# Swapping antibody residues against a Roadblock/LAMTOR2 domain protein

The surface covered by this antibody Fv combined a helical face, the edge of a strand, neighbouring loops and part of a proline-rich tail, with acidic side chains lying beside hydrophobic patches. It belonged to a Roadblock/LAMTOR2 domain-containing protein from the Terrabacteria group. All structures and binding effects described here came from computation, and none was measured.

Target sequence: MERLATIIKGLKERAAASAALLTSADGLVLEAVDDTGLDMESLAAYAASSVMVSERMGEMTEFGAPETVVVFYRGHSLVISPLGPVVVVLVGADRTPAGALRMHLRRTAAELAGAVQDELQPPVTAGGLKADAPSPNGHKTTPSVKPA

Starting design: VH: DVQLQESGPSLVKPSQTLSLTCSVTGDSVLLGIWSWIRKFPGNRLEYMGFVNILGYTRYNPSLKSRISITRDTSKNQYYLDLNSVTTEDTATYYCANGLTHYWGQGTLVTVSA VL: DIVLTQSPATLSVTPGNSVSLSCRASQSISKHLHWYQQKSHESPRLLIKYASTLMSGIPSRFSGSGSGTDFTLSINSVETEDFGMYFCQQRLQRPLTFGGGTKLEIK

This is the structural model for those sequences.
Amino acid sequence: MERLATIIKGLKERAAASAALLTSADGLVLEAVDDTGLDMESLAAYAASSVMVSERMGEMTEFGAPETVVVFYRGHSLVISPLGPVVVVLVGADRTPAGALRMHLRRTAAELAGAVQDELQPPVTAGGLKADAPSPNGHKTTPSVKPA
Amino acid sequence: DVQLQESGPSLVKPSQTLSLTCSVTGDSVLLGIWSWIRKFPGNRLEYMGFVNILGYTRYNPSLKSRISITRDTSKNQYYLDLNSVTTEDTATYYCANGLTHYWGQGTLVTVSA
Amino acid sequence: DIVLTQSPATLSVTPGNSVSLSCRASQSISKHLHWYQQKSHESPRLLIKYASTLMSGIPSRFSGSGSGTDFTLSINSVETEDFGMYFCQQRLQRPLTFGGGTKLEIK
């Protein structure tokens, strides 16, 4: 965990990000360095979910695995990248280009992947996440998601 | 303001399925991550599992294949089904958001003959 | 599974005195330890996240410390409203697990 914390702190600094966050694939916070005061736990959960949505889109289009999810807000950006069993999130403050955040994330990827291998049990095991099944007692399942 | 409220039977017979509903107001079940937690007599808490925004679930291995968490986003509700209950499943059951910041009031379910 | 052991099981205190509650993890969880309070007839309430970060709206007499395997919740000058159950939880790896609880009661 010390190596991961150091790598994430360095990434935040080099990218000039306002926050850097490392999550498990199912949305647990593993490391966070934050100048924003945002709810890092909520951000981790939604970032991991956005990767899962992007994985489903990659399957249905046959484009394959997502590399990065970028969300632009007025005055802020999020750069979210799956990296093996983890997800990396950078928060871009005012005027920090998302392209620069993505570049620094990519340049850090190999070092981060190595530290993840060395310091973590895989946060999500094979077969850990399942789609909902119908309730055996007559509860209704979730309606299908609207098509894009 | 997010509010969660459990509902369902307070008494279930052994070998039956325990079925509970969580009604959510102030947030969207479709866009959230939702969990179930139980507290046994003697104050032991157990995190049972969650359902995410895609409807994917992850369960505590201690419950094996007995547990199912499902949603009905049109009713803004999510559900717990626990199969083949025994008296050891007697507990207070709580629904909570995935971050466990918002909890329902809890509902005591007793499993007895 | 990561086992969290809380001690003592019961802690009797006169209001105005200070107390410390212990949580020990069976393996290192870094700072991924959270503290909950549950008063009689209420739902659990998150007090402290990541070992030491006080949640908004929680009185400053509550504090947390520790890293790795040994964690402490401290209450400076206990007030009558503080009596109840206290649980630690780890959120580093699934399944998420809780400690057995410490009951804080009036002496």

Residues are numbered sequentially along each chain, without an antibody numbering scheme. Binder residues carry a VH or VL label, and all others belong to the target. Each trial was compared with the parent, meaning the best design up to that point.

## Trial 1: VH L to T at position 54, G to D at 55 and Y to S at 56

The predicted effect of these three swaps on binding was detrimental. In the parent's CDR-H2, VH L54 had rested on M52 and V53, VH G55 had formed a backbone hydrogen bond with D132, and VH Y56 had hydrogen-bonded to R56 while lying against the tail. The variant could not be placed reliably. Small polar replacements probably gave up useful packing, but no single swap could be blamed.

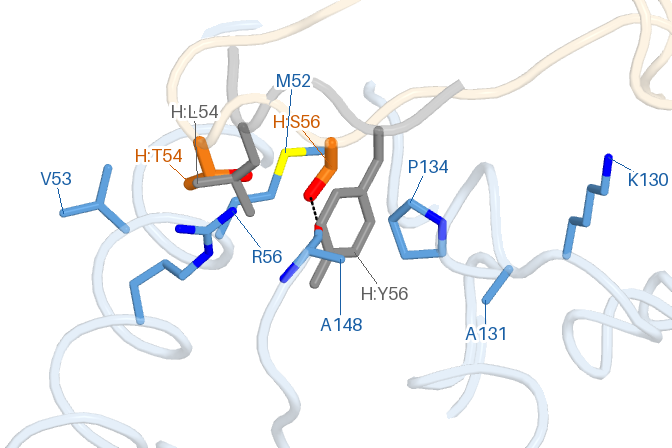
VH Y to S at position 56 and L to T at 54 near target M52, V53 and R56, with old side chains gray, new ones orange and target residues blue. In every panel, a dashed line is a polar contact in that particular model; the description keeps to bonds found in a majority of the models.

## Trial 2: VL Y to F at position 50

The binder bearing this swap was predicted to stick better than the parent. In CDR-L2, VL Y50 had packed against V29 and E41 and hydrogen-bonded to E41. VL F50 kept the packing without the hydroxyl. As the pose shifted, E41 lost its salt bridge to VL K49 but gained one to VL R91, plus a hydrogen bond from VL H34. Removing the hydroxyl may have freed this acid to find better partners. The swap was carried forward.

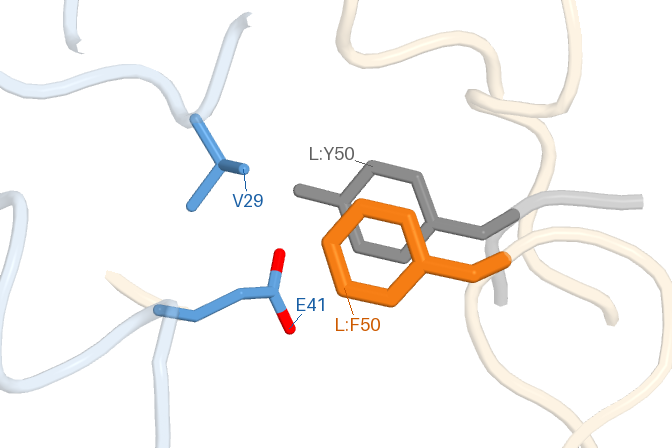
VL Y to F at position 50, with target V29 and E41.

## Trial 3: VL R to K at position 94

On this prediction, the swap would make binding much weaker. VL R94, in CDR-L3, had formed a salt bridge with D26 and lain against L28, whereas the lysine variant had no dependable pose. Since the positive charge was preserved, the likely loss was arginine's reach and flat guanidinium group, which can donate several hydrogen bonds while packing on a neighbour.

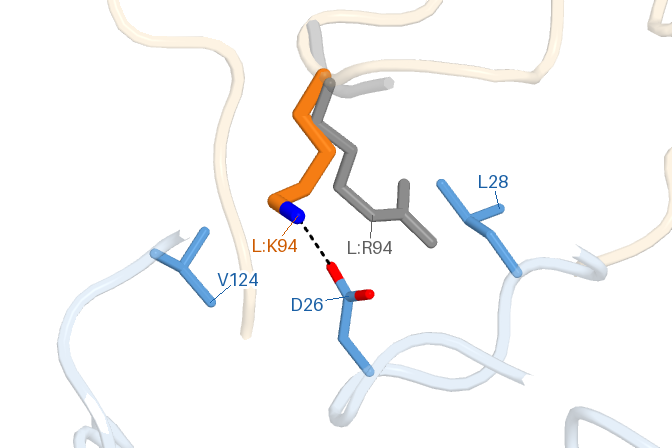
VL R to K at position 94, with target D26, L28 and V124.

## Trial 4: VH G to E at position 98

The computed effect of this swap on binding was favorable. VH G98, in CDR-H3, had made no lasting contact, and the glutamate only grazed E41, so direct contacts did not explain the gain. The pose moved: VH L54 reached S49, VH L99 reached A45, and the backbone hydrogen bond to Y46 passed from VH L31 to VH G32. Replacing a flexible glycine may have reshaped the loop. This design became the parent.

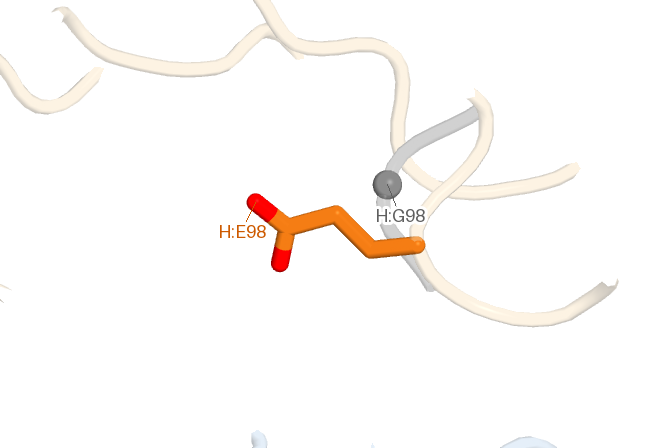
VH G to E at position 98, with no target residue near enough to be drawn.

## Trial 5: VH I to T at position 53 and L to G at 54, VL S to V at 30

The binder bearing these swaps was predicted to stick about as well as the parent. VH T53 settled against S49, which the isoleucine had only brushed. VH G54 exchanged leucine's packing on S49, M52 and V53 for a backbone hydrogen bond to R56, and VL V30 touched M1 as serine had. Gains and losses in the shifted pose appeared to cancel, and the parent was retained.

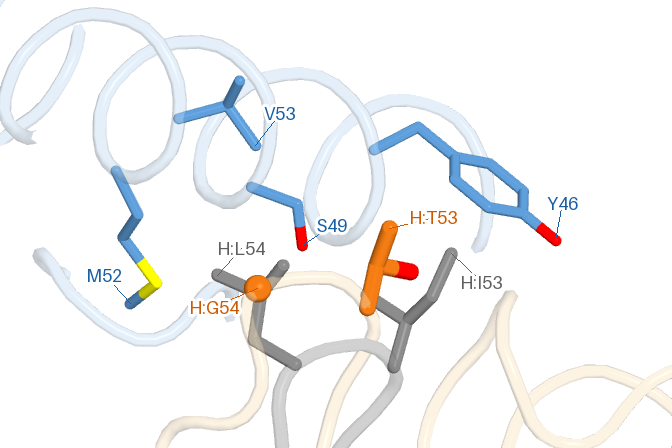
VH L to G at position 54 and I to T at 53, with target Y46, S49, M52 and V53.

## Trial 6: VH T to I at position 57

On this prediction, the swap would make binding weaker. VH T57 had no persistent contact in this parent, while isoleucine packed against P134 in an altered pose. The contacts left the decline unexplained, but showed that an added hydrophobic contact need not help. The swap was dropped.

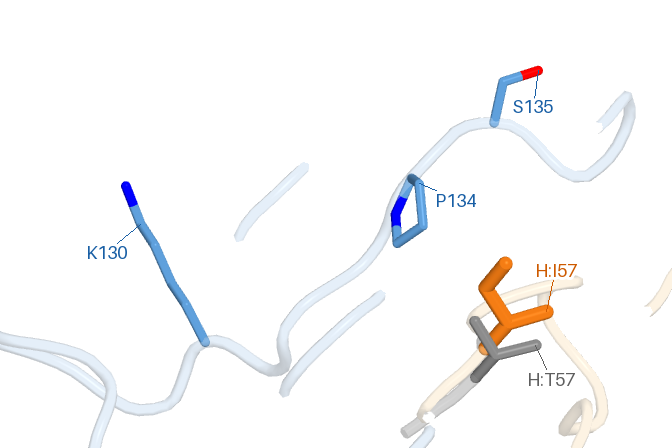
VH T to I at position 57, with target K130, P134 and S135.

## Trial 7: VL R to K at position 91, L to Y at 92 and R to K at 94

The modelled effect of these CDR-L3 swaps on binding was strongly detrimental. In the parent, VL R91 had lightly touched L28 and E41, VL L92 had rested on M1, and VL R94 had paired with D26. No trustworthy pose emerged for the variant. Lysine at VL position 94 had done similar damage alone, so little could be learned about the other two swaps.

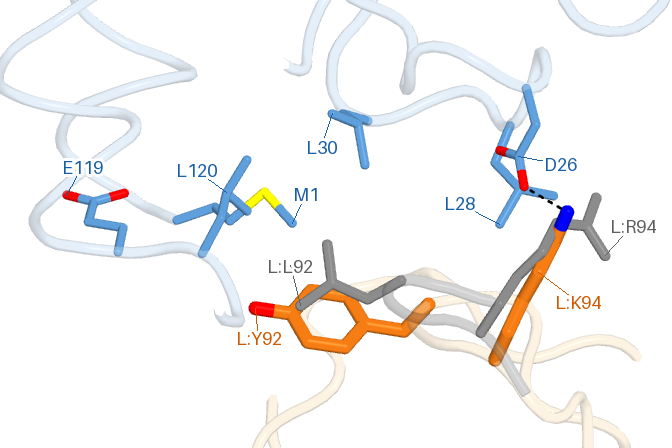
VL R to K at position 94 and L to Y at 92, with target M1, D26, L28 and L120.

## Trial 8: VH L to V at position 99

The binder bearing this swap was expected to stick about as well as the parent. VH L99 had spanned E41, S42, A45 and Y46 on the helix, while the shorter valine reached only S42. A new salt bridge between VL K49 and D39 may have compensated. The parent kept its leucine.

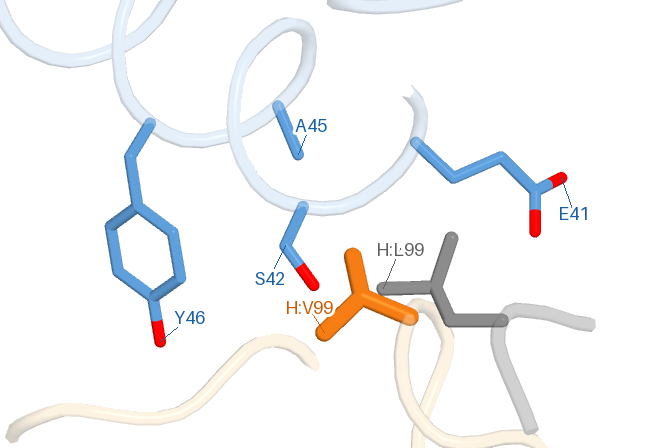
VH L to V at position 99, with target E41, S42, A45 and Y46.

## Trial 9: VL L to F at position 92

On this prediction, the swap would make binding weaker. Phenylalanine kept leucine's contact with M1 and added L120, but VL H32 lost its hydrogen bond to the V29 backbone. The bulkier ring may have disturbed the neighbouring CDR-L1, and it was not kept.

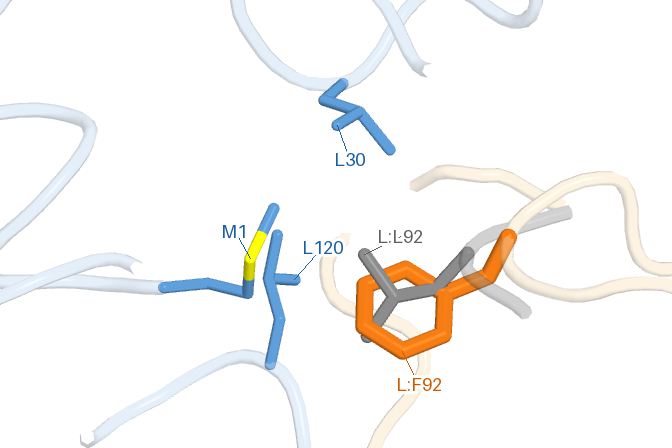
VL L to F at position 92, with target M1, L30 and L120.

## Trial 10: VH T to D at position 57 and R to P at 58, VL F to T at 50

The predicted effect of these swaps on binding was severely detrimental. VH position 57 stayed out of steady contact, VH P58 lost arginine's salt bridge with D26, and VL T50 lost the ring's packing on V29 and E41. The pose also shifted, drawing VH L54 off S49 and V53. Either lost anchor could have contributed, as could proline's constraint on the backbone.

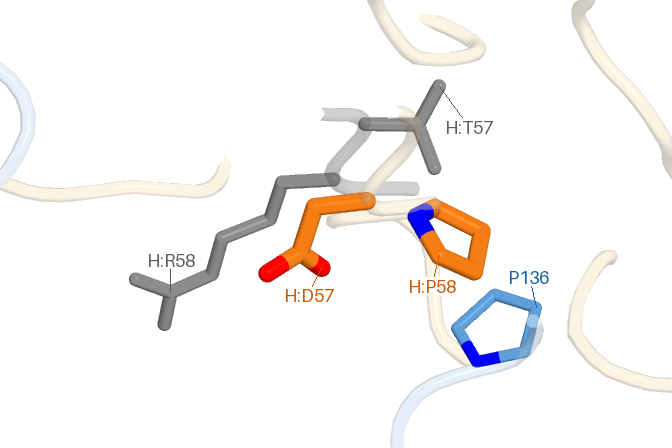
VH R to P at position 58 and T to D at 57 near target P136, with the old binder laid onto the new pose.

## Trial 11: VH N to I at position 52 and Y to K at 56, VL H to N at 32

The binder bearing these swaps was predicted to stick better than the parent. VH I52 packed on M52, which asparagine had only skimmed. VH K56 kept tyrosine's contact with M52 and added L129, although its charge lay near the similarly charged R56. VL N32 retained the hydrogen bond to the L30 backbone but lost the one to V29.

In the shifted pose, VH I53 also met M52, VH F50 met L129, and VH G55 regained its backbone bond with D132. Fuller hydrophobic cover of M52 and L129 plausibly outweighed the repulsion, though no swap was tested alone. All three were carried forward.

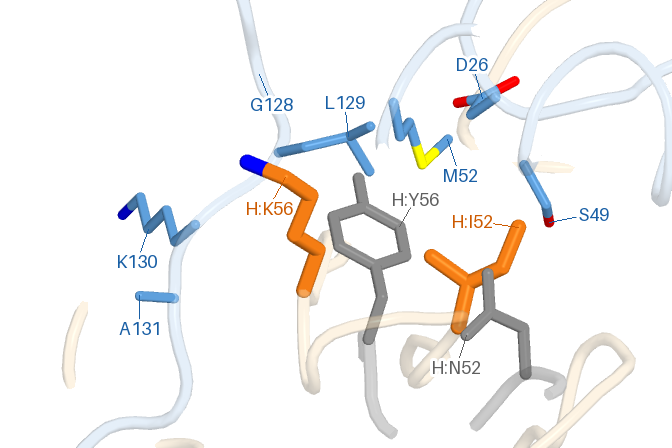
VH Y to K at position 56 and N to I at 52, with target S49, M52 and L129.

## Trial 12: VH L to G at position 31, VL N to D at 32 and R to F at 94

On this prediction, these swaps would make binding far weaker. VH G31 lost leucine's faint touch on Y46. VL D32 lay against L30 without the hydrogen bond asparagine had made, and VL F94 held neither D26 nor L28. The missing salt bridge was a likely contributor, but the three effects could not be separated.

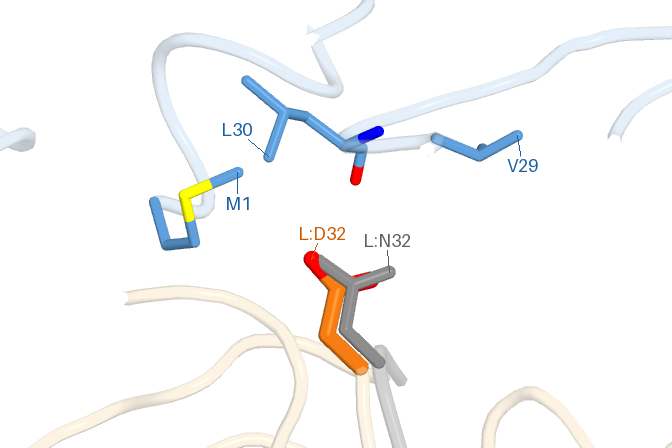
VL N to D at position 32, with target M1, V29 and L30.

## Trial 13: VH L to I at position 30

The computed effect of this swap on binding was essentially neutral. Neither side chain at this CDR-H1 position made sustained contact with the target, and the loss of packing between VH R58 and G128 seemed to matter little. The parent stayed.

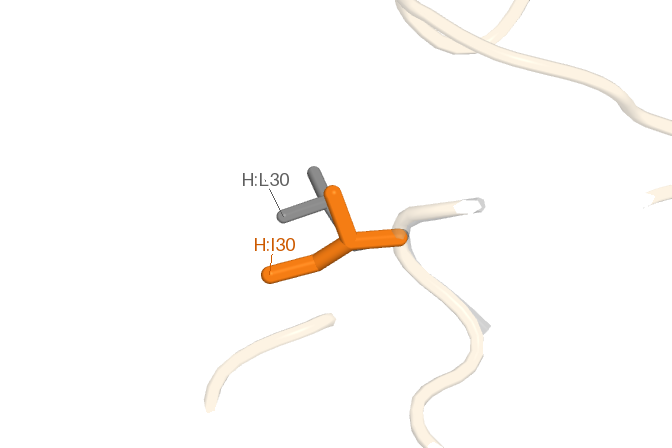
VH L to I at position 30, with no target residue within drawing range.

## Trial 14: VL R to Y at position 94

The binder bearing this swap was predicted to stick worse than the parent. Tyrosine kept neither the salt bridge with D26 nor the packing on L28. The pose moved, costing VH L54 its contact with V53 and VH G55 its bond with D132. A flat ring apparently could not replace arginine, just as lysine's charge had not.

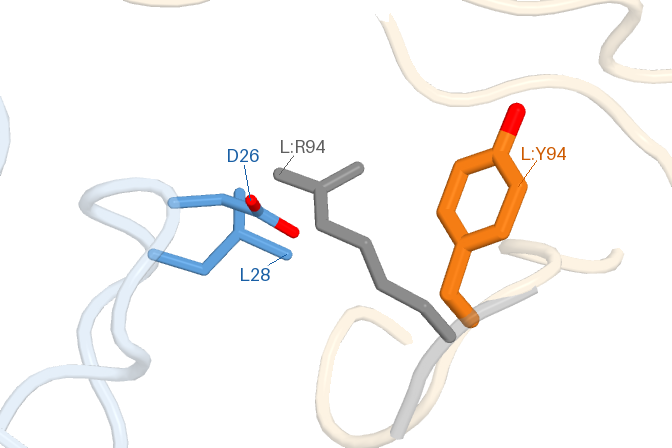
VL R to Y at position 94, with target D26 and L28.

## The resulting design

The best design overall came from trial 11. It carried VH N to I at position 52, Y to K at 56 and G to E at 98, with VL H to N at 32 and Y to F at 50. Its interface was modelled with confidence, and its predicted binding was far better than at the start.

Final design: VH: DVQLQESGPSLVKPSQTLSLTCSVTGDSVLLGIWSWIRKFPGNRLEYMGFVIILGKTRYNPSLKSRISITRDTSKNQYYLDLNSVTTEDTATYYCANELTHYWGQGTLVTVSA VL: DIVLTQSPATLSVTPGNSVSLSCRASQSISKNLHWYQQKSHESPRLLIKFASTLMSGIPSRFSGSGSGTDFTLSINSVETEDFGMYFCQQRLQRPLTFGGGTKLEIK

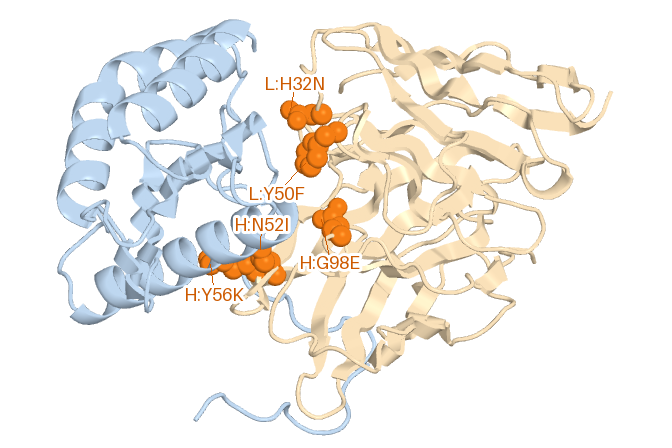
The whole final complex, with the target pale blue, the binder pale orange and side chains that differ from the start as orange spheres.

## What this target wants from a binder

The predictions most clearly favored arginine at VL position 94, pairing with D26 and lying against L28, with VH R58 also engaging D26. Around E41, they favored a ring without a hydroxyl at VL position 50, leaving the acid to VL H34, VL K49, VL R91 and VH H101.

On the helix, the preferred design covered M52 with the aliphatic VH I52, I53 and L54, while VH F50 and K56 packed on L129. Backbone hydrogen bonds from VH G55 and T57 held the tail, and VL N32 bonded to the strand at L30. Glutamate was favored over glycine at VH position 98, probably indirectly, and VH position 99 accepted either leucine or valine.

The predictions argued against replacing VL R94, even with lysine, against phenylalanine at VL position 92 or isoleucine at VH position 57, and against making VH positions 54 to 56 all small and polar at once.